# Nanobody substitutions against a RelE/ParE family toxin

The target is a bacterial type II toxin-antitoxin system toxin of the RelE/ParE family.

Target sequence: MVGPGYEVEFRPEAQRDLAAQDKRVAQLVIDRIRWLAEHFDEIRPEPLRGRAWRGVFKLRAGAYRVLYTVSRERRIVSVHRVGHRKDIYRAG

Starting nanobody (VHH), with residues numbered sequentially along the chain: QVQLVETGGGLVQPGGSLRLSCTASGFTFSGSLMTWYRQAPGKQRELVAVITSLGTPINYTDSVRGRFTISRDNTKNMVYLQMNSLKPEDTAVYYCNVLFRSSWGQGTQVTVSS

A model of the two together, with the target as the first chain:
């Protein structure tokens, strides 16, 4: 059935991003991250384009995006940022 | 090794209150998102509440909104769940955990019955 899922880590900025969202958005994002971690071996991660984003993937959660990296060896998904698609790709 | 020990459960009448505690060790507690889950007999474990490492609650399941409050004390490596206005449907084993971690402690039984 399902193999062992991935562990999830949240970088400090991702935690602040989540805390800034209203309850509905935070729940949507948490549910999508849970799905990602439980099914990571079965999906094709969607990489971001551009040299500055090398190794970074995005997860879509409605109008919001979760930016993450992954260690397949350690089986860890590291969440870097959470934000509205209009804002999340801004530099810095 | 991560260890999570839940305490504070018990038998309480409808409308009553309980405060659950969770002692955590074996990881960097102050950097982790912490959760409470519950599992009623015959049901799947469900998320009850999530709190950030800085102490900001970010999620409560709808059935407990306004009645339960998650909090934490990073100096003591503890997470709490204050449960007010308890209802029979809150009867369950309650577990704390690091968000999305798949290994669980023994939990603490909460029984709401007249």
């Amino acid at each position: 059935m399902v193999g062992p899922g991935y562990e999830v880590e949240f970088r400090p900025e991702a935690q602040r991003d989540l805390a800034a969202q209203d309850k509905r958005v935070a729940q949507l994002v948490i549910d999508r991250i849970r799905w990602l971690a439980e099914h990571f071996d079965e999906i094709r991660p969607e990489p971001l384009r551009g040299r500055a984003w090398r190794g970074v993937f995005k997860l879509r959660a409605g109008a919001y995006r979760v930016l993450y990296t992954v260690s397949r060896e350690r089986r860890i998904v590291s969440v870097h940022r959470v934000g509205h698609r209009k804002d999340i790709y801004r530099a810095g | 090794q991560v260890q999570l020990v839940e305490t504070g459960g018990g038998l309480v009448q409808p409308g009553g209150s309980l405060r659950l505690s969770c002692t955590a060790s074996g990881f960097t507690f102050s950097g982790s998102l912490m959760t409470w889950y519950r599992q009623a007999p015959g049901k799947q474990r469900e998320l009850v509440a999530v709190i950030t490492s800085l102490g900001t609650p970010i999620n409560y399941t709808d059935s407990v909104r306004g009645r339960f409050t998650i909090s934490r004390d990073n100096t003591k490596n503890m997470v709490y769940l204050q449960m007010n206005s308890l209802k029979p449907e809150d009867t369950a084993v309650y577990y704390c955990n690091v968000l999305f971690r798949s290994s669980w402690g023994q939990g603490t039984q909460v029984t709401v019955s007249s």

All structures here are computed, as is every judgment that a change strengthens, weakens or preserves binding; none is measured.

## Trial 1: G31L + F100Y

G31L + F100Y makes the nanobody a worse predicted binder than the starting design, which stays the running best. The pair replaces a flexible CDR1 glycine with a bulky leucine and adds a hydroxyl to an aromatic ring in CDR3. Neither design has a reliable placement on the target, so contacts cannot explain the loss, and either substitution could be responsible.

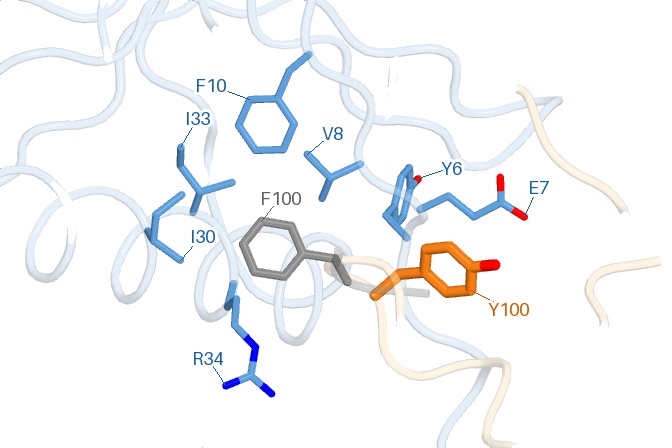
Binder substitution F100Y near target V8, F10, I30, I33 and R34, with the old side chain gray, the new one orange and target residues blue. Here and below, any dashes link polar atoms that lie close in one sampled model; the description keeps to bonds found in a majority of the models.

## Trial 2: L33Y + L99I

L33Y + L99I yields a looser predicted binder and is dropped. An aromatic ring replaces the leucine in CDR1, while the CDR3 leucine becomes its isomer, branched closer to the backbone. Both changes alter the shape of a hydrophobic side chain, but the binding mode remains uncertain and their effects cannot be separated here.

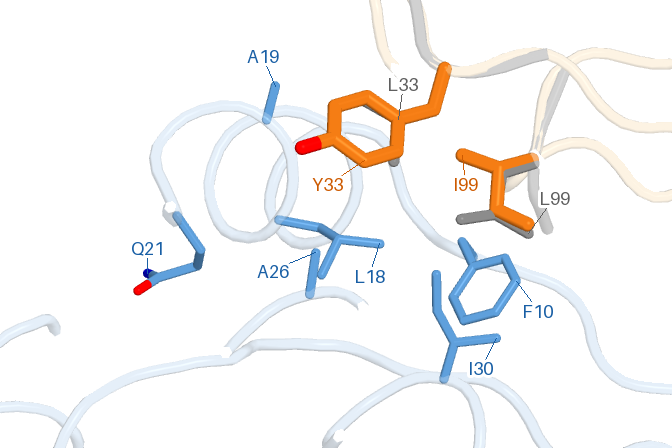
L33Y + L99I near target F10, L18, A19 and I30, with the old binder laid onto the new pose.

## Trial 3: I58Y

After I58Y, the predicted affinity for the target is lower, so I58 stays. This CDR2 position goes from a compact aliphatic side chain to a longer ring with a polar tip. The ring may be harder to accommodate, although no dependable pose exists to test that idea.

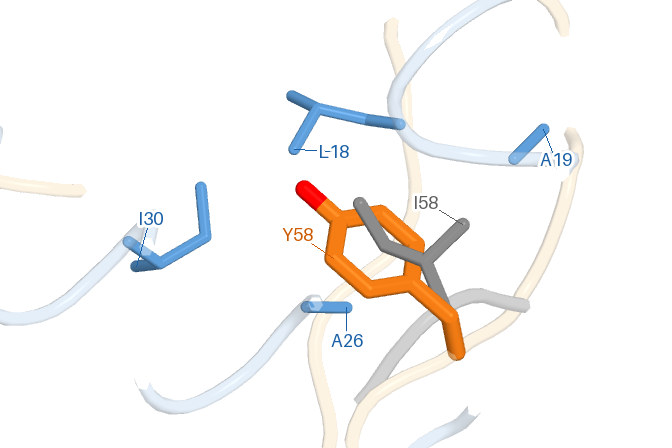
I58Y with target L18, A19, A26 and I30.

## Trial 4: L33E

The L33E variant is modelled as a worse binder than the running best and is set aside. Glutamate puts a negative charge where CDR1 had a hydrocarbon side chain. If the position becomes buried on binding, the carboxylate would lose water without necessarily finding a partner. That is an inference from chemistry, since the complex is still poorly defined.

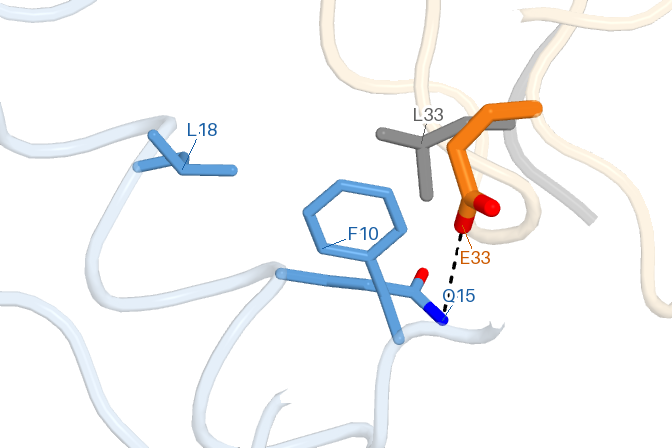
L33E with target F10, Q15 and L18.

## Trial 5: L33V + L99V

Next to the running best, the L33V + L99V variant is predicted to bind worse, and both leucines stay. Valine keeps these CDR1 and CDR3 positions hydrophobic but shortens each side chain by a carbon. Reduced reach could cost packing at either site, though there are no trustworthy contacts to show it.

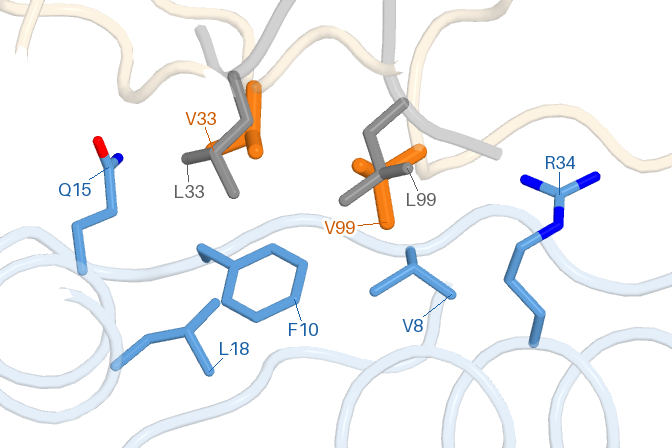
L33V + L99V with target V8, F10, Q15, L18 and R34.

## Trial 6: T52Q + S53E

T52Q + S53E loosens the binder's predicted hold on the target and is not carried forward. Neighboring hydroxyl-bearing residues in CDR2 give way to a longer amide and an acid. The nanobody still has no settled position on the toxin, so the cause of the loss, and each substitution's share in it, are unknown.

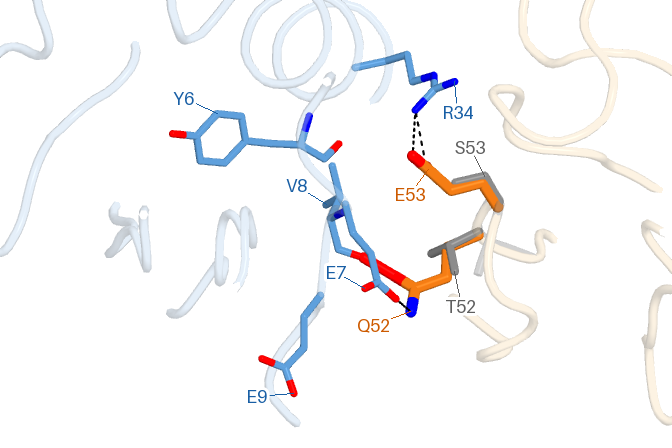
T52Q + S53E near target Y6, E7, V8, E9 and R34, with the old binder laid onto the new pose.

## Trial 7: S53A

S53A makes little difference to predicted binding, and the running best keeps its serine. Alanine removes only the hydroxyl from this CDR2 residue. The near tie suggests that the hydroxyl contributes little in this background, although neither version docks convincingly.

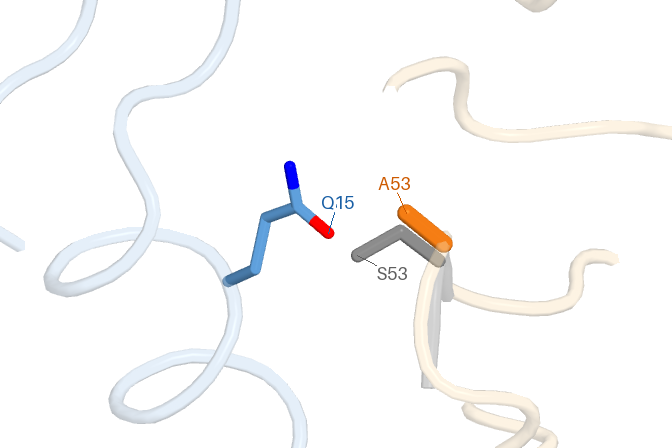
S53A with target Q15.

## Trial 8: V50N

V50N, applied to the running best, yields a weaker predicted binder and is discarded. At the start of CDR2, a small branched hydrophobe becomes a polar amide of similar size. Valine may supply useful nonpolar surface or support the local strand, but the uncertain pose cannot distinguish these possibilities.

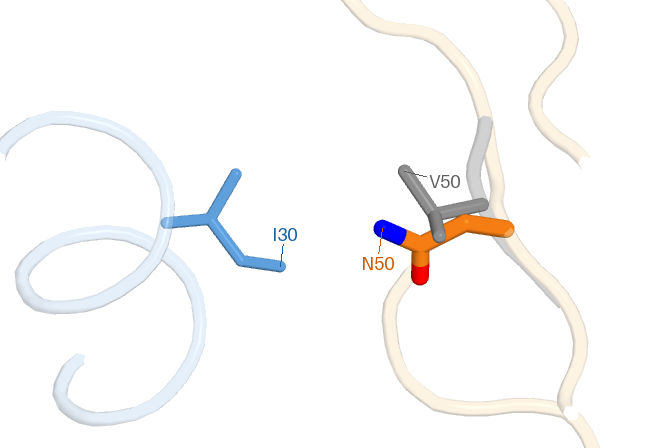
V50N with target I30.

## Trial 9: S53Q

With S53Q, the computed affinity is lower, so S53 stays. Glutamine offers a longer, more flexible hydrogen-bonding side chain in CDR2, yet the complex remains unresolved and no contact accounts for the decline. Compared with the neutral alanine result, adding this amide appears more costly than simply removing the hydroxyl.

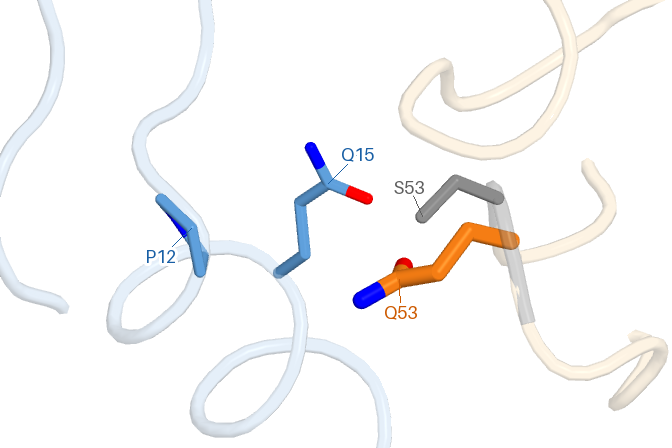
S53Q with target P12 and Q15.

## Trial 10: L33I

The L33I variant is predicted to be about as good a binder as the running best, which retains L33. Isoleucine preserves the size and hydrophobicity of this CDR1 residue and only moves its branch point. Set beside the glutamate result, this suggests a preference for aliphatic character, though again without a reliable pose.

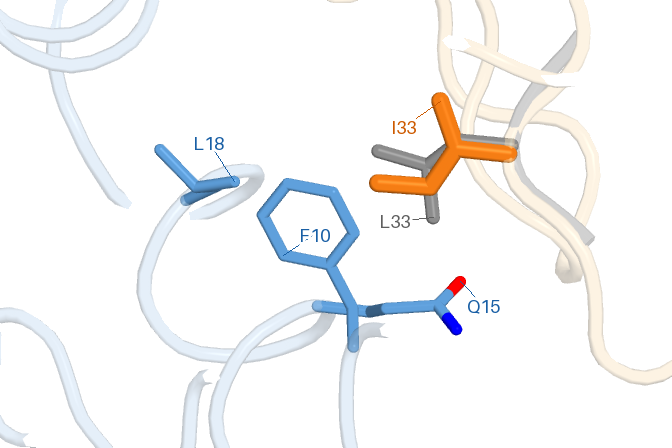
L33I with target F10, Q15 and L18.

## Trial 11: L33R

Compared with the running best, the L33R variant is expected to bind worse and is dropped. Arginine brings length and a positive charge to CDR1. No dependable contacts emerge, but both charge signs have now fared poorly here, which points toward a need for nonpolar character more than any particular electrostatic pairing.

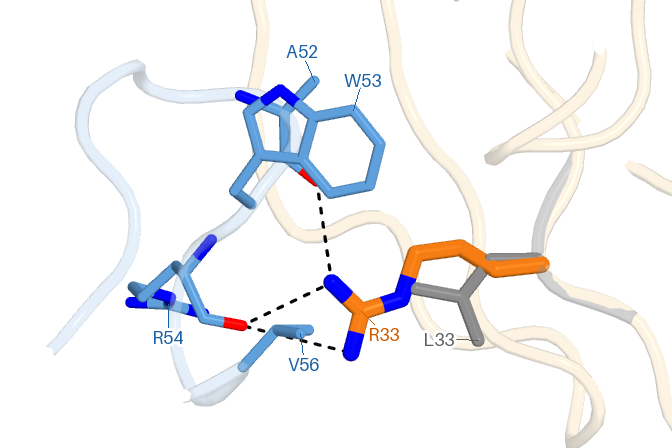
L33R near target A52, W53, R54 and V56, with the old binder laid onto the new pose.

## Trial 12: L33Y

L33Y leaves the modelled hold on the target looser, and the starting design remains the running best. Tyrosine is thus unfavorable even without the L99I that accompanied it in trial 2, while the effect of L99I alone stays unknown. The docking is still ambiguous, but the results at position 33 fit a preference for an aliphatic side chain of about leucine's size.

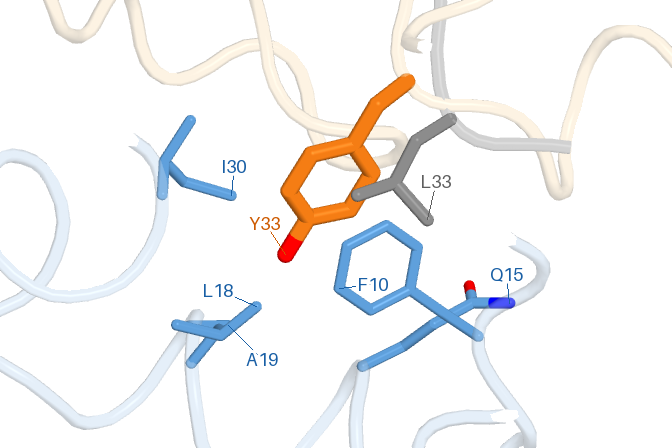
L33Y with target F10, Q15, L18, A19 and I30.

## Trial 13: N59M

N59M makes the nanobody a better predicted binder, and this variant becomes the running best. With asparagine at this CDR2 position there was no credible binding mode. With methionine there is one, and M59 rests against target Q27 on a helix.

Methionine is longer and less polar than asparagine, and it can flex to lie along the carbon portion of a glutamine side chain. That packing plausibly helps settle the nanobody onto the helix.

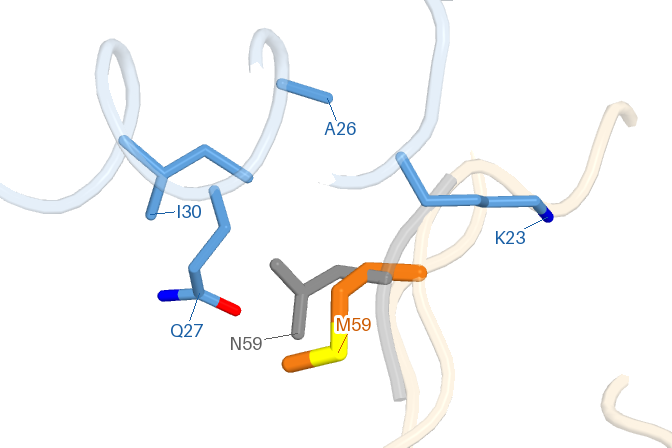
N59M with target K23, A26, Q27 and I30.

## Trial 14: S32K

S32K, added to the N59M design, yields a tighter predicted binder and is carried forward. Neither the old serine nor the new lysine at this CDR1 position makes a persistent contact with the target, so direct interactions do not explain the gain. The longer, charged side chain might influence the loop's conformation, but that is conjecture.

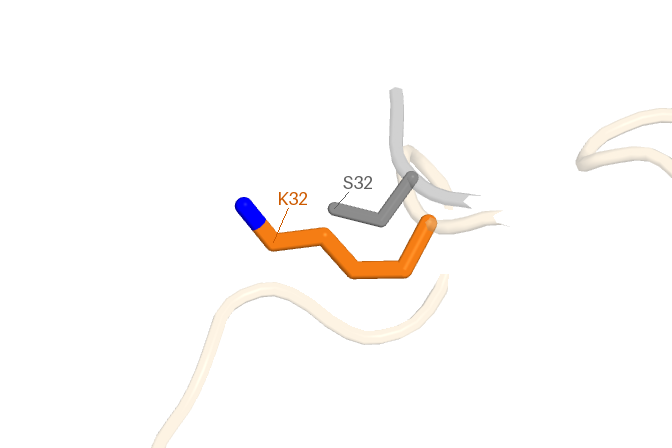
S32K, with no target residue close enough to be drawn.

## Trial 15: V50Y

After V50Y, the predicted affinity is lower, and the running best remains S32K + N59M. Binder V50 only grazes target I30, and with tyrosine in its place the complex loses its well-defined pose. A light contact evidently need not mean there is room for a ring. Since asparagine also fared worse in the starting background, position 50 seems to favor a side chain that is both small and nonpolar.

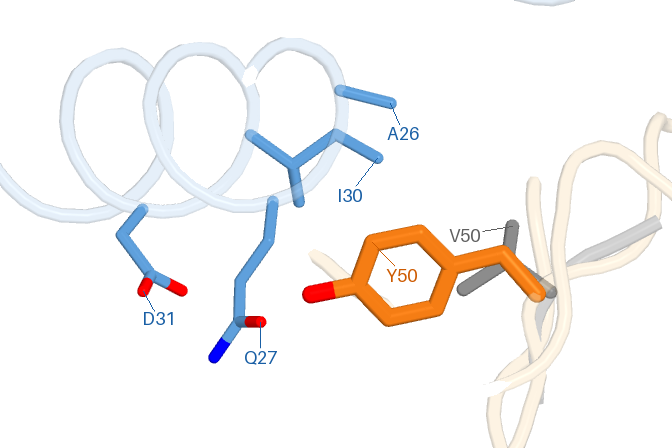
V50Y with target A26, Q27, I30 and D31.

## Trial 16: S53Y + T56E

The S53Y + T56E variant is predicted to be a far better binder than the running best and replaces it. In CDR2, S53 hydrogen-bonded to target Q15 through both its backbone and its side chain, whereas Y53 keeps only the backbone bond. E56 lies against target A19, as T56 did.

The new interactions appear in CDR1. The backbone of binder S30 now bonds to target Q15, binder G31 makes a backbone-to-backbone hydrogen bond with target F10, and the K32 side chain reaches the backbone of target V8. The substitutions may therefore act indirectly, seating CDR1 better against the target's strand. Their own contacts do not explain the size of the gain, and neither can be credited alone.

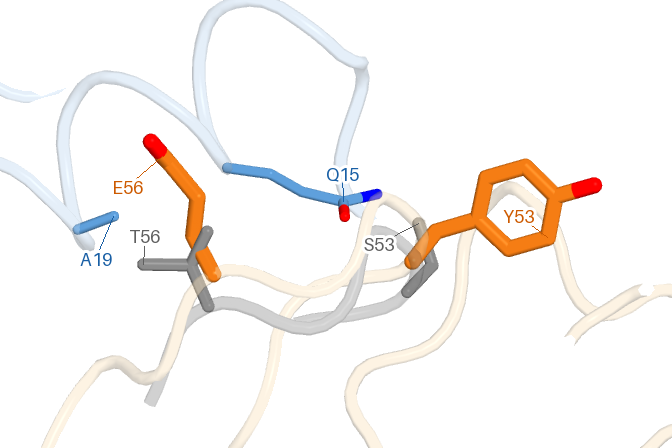
S53Y + T56E with target Q15 and A19.

## The resulting design

The overall best carries S32K + S53Y + T56E + N59M. It is predicted to bind far better than the starting nanobody, and its interface is modelled with confidence.

Final sequence: QVQLVETGGGLVQPGGSLRLSCTASGFTFSGKLMTWYRQAPGKQRELVAVITYLGEPIMYTDSVRGRFTISRDNTKNMVYLQMNSLKPEDTAVYYCNVLFRSSWGQGTQVTVSS

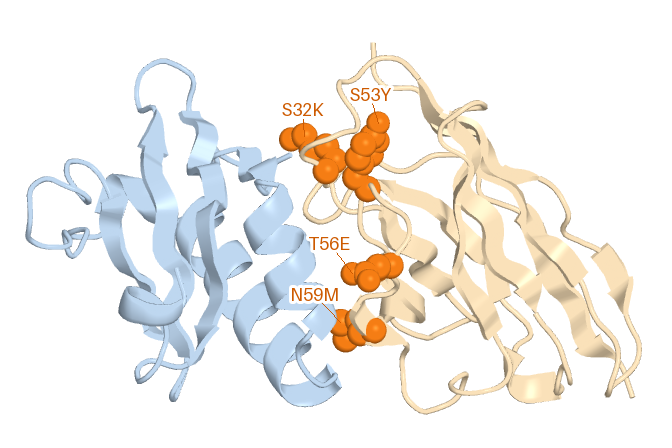
The whole final complex, with the target pale blue, the binder pale orange and side chains that differ from the start as orange spheres.

## What this target wants from a binder

The predictions favor hydrophobic coverage of the surface where the target's V8 to F10 strand meets its helices. In CDR3, binder F100 sits against target V8, F10, I30, I33 and R34, and binder L99 against target F10 and I30. Keeping phenylalanine and leucine is the supported choice, although their replacements were tried only in pairs. Binder L33 covers target F10 and Q15 and favors a medium aliphatic side chain, with isoleucine about equivalent.

Along the helices, the models favor nonpolar packing from CDR2: binder I58 on target L18 and A19, and a long, flexible M59 on target K23 and Q27. Binder T52 rests on target Q15, and V50 is best left small and hydrophobic. Y53 and E56 are favored as a pair, with E56 against target A19.

The favored polar contacts rely heavily on backbone atoms. Target Q15 bonds to the main chain of binder S30 and Y53, while binder G31 and the K32 side chain engage the target's strand backbone at F10 and V8, respectively.

The predictions disfavor charge or tyrosine at binder position 33, asparagine or tyrosine at 50, glutamine at 53 and tyrosine at 58, along with the pairs G31L + F100Y, L33V + L99V and T52Q + S53E. Most of those comparisons were made without a reliable pose, so their structural explanations remain tentative.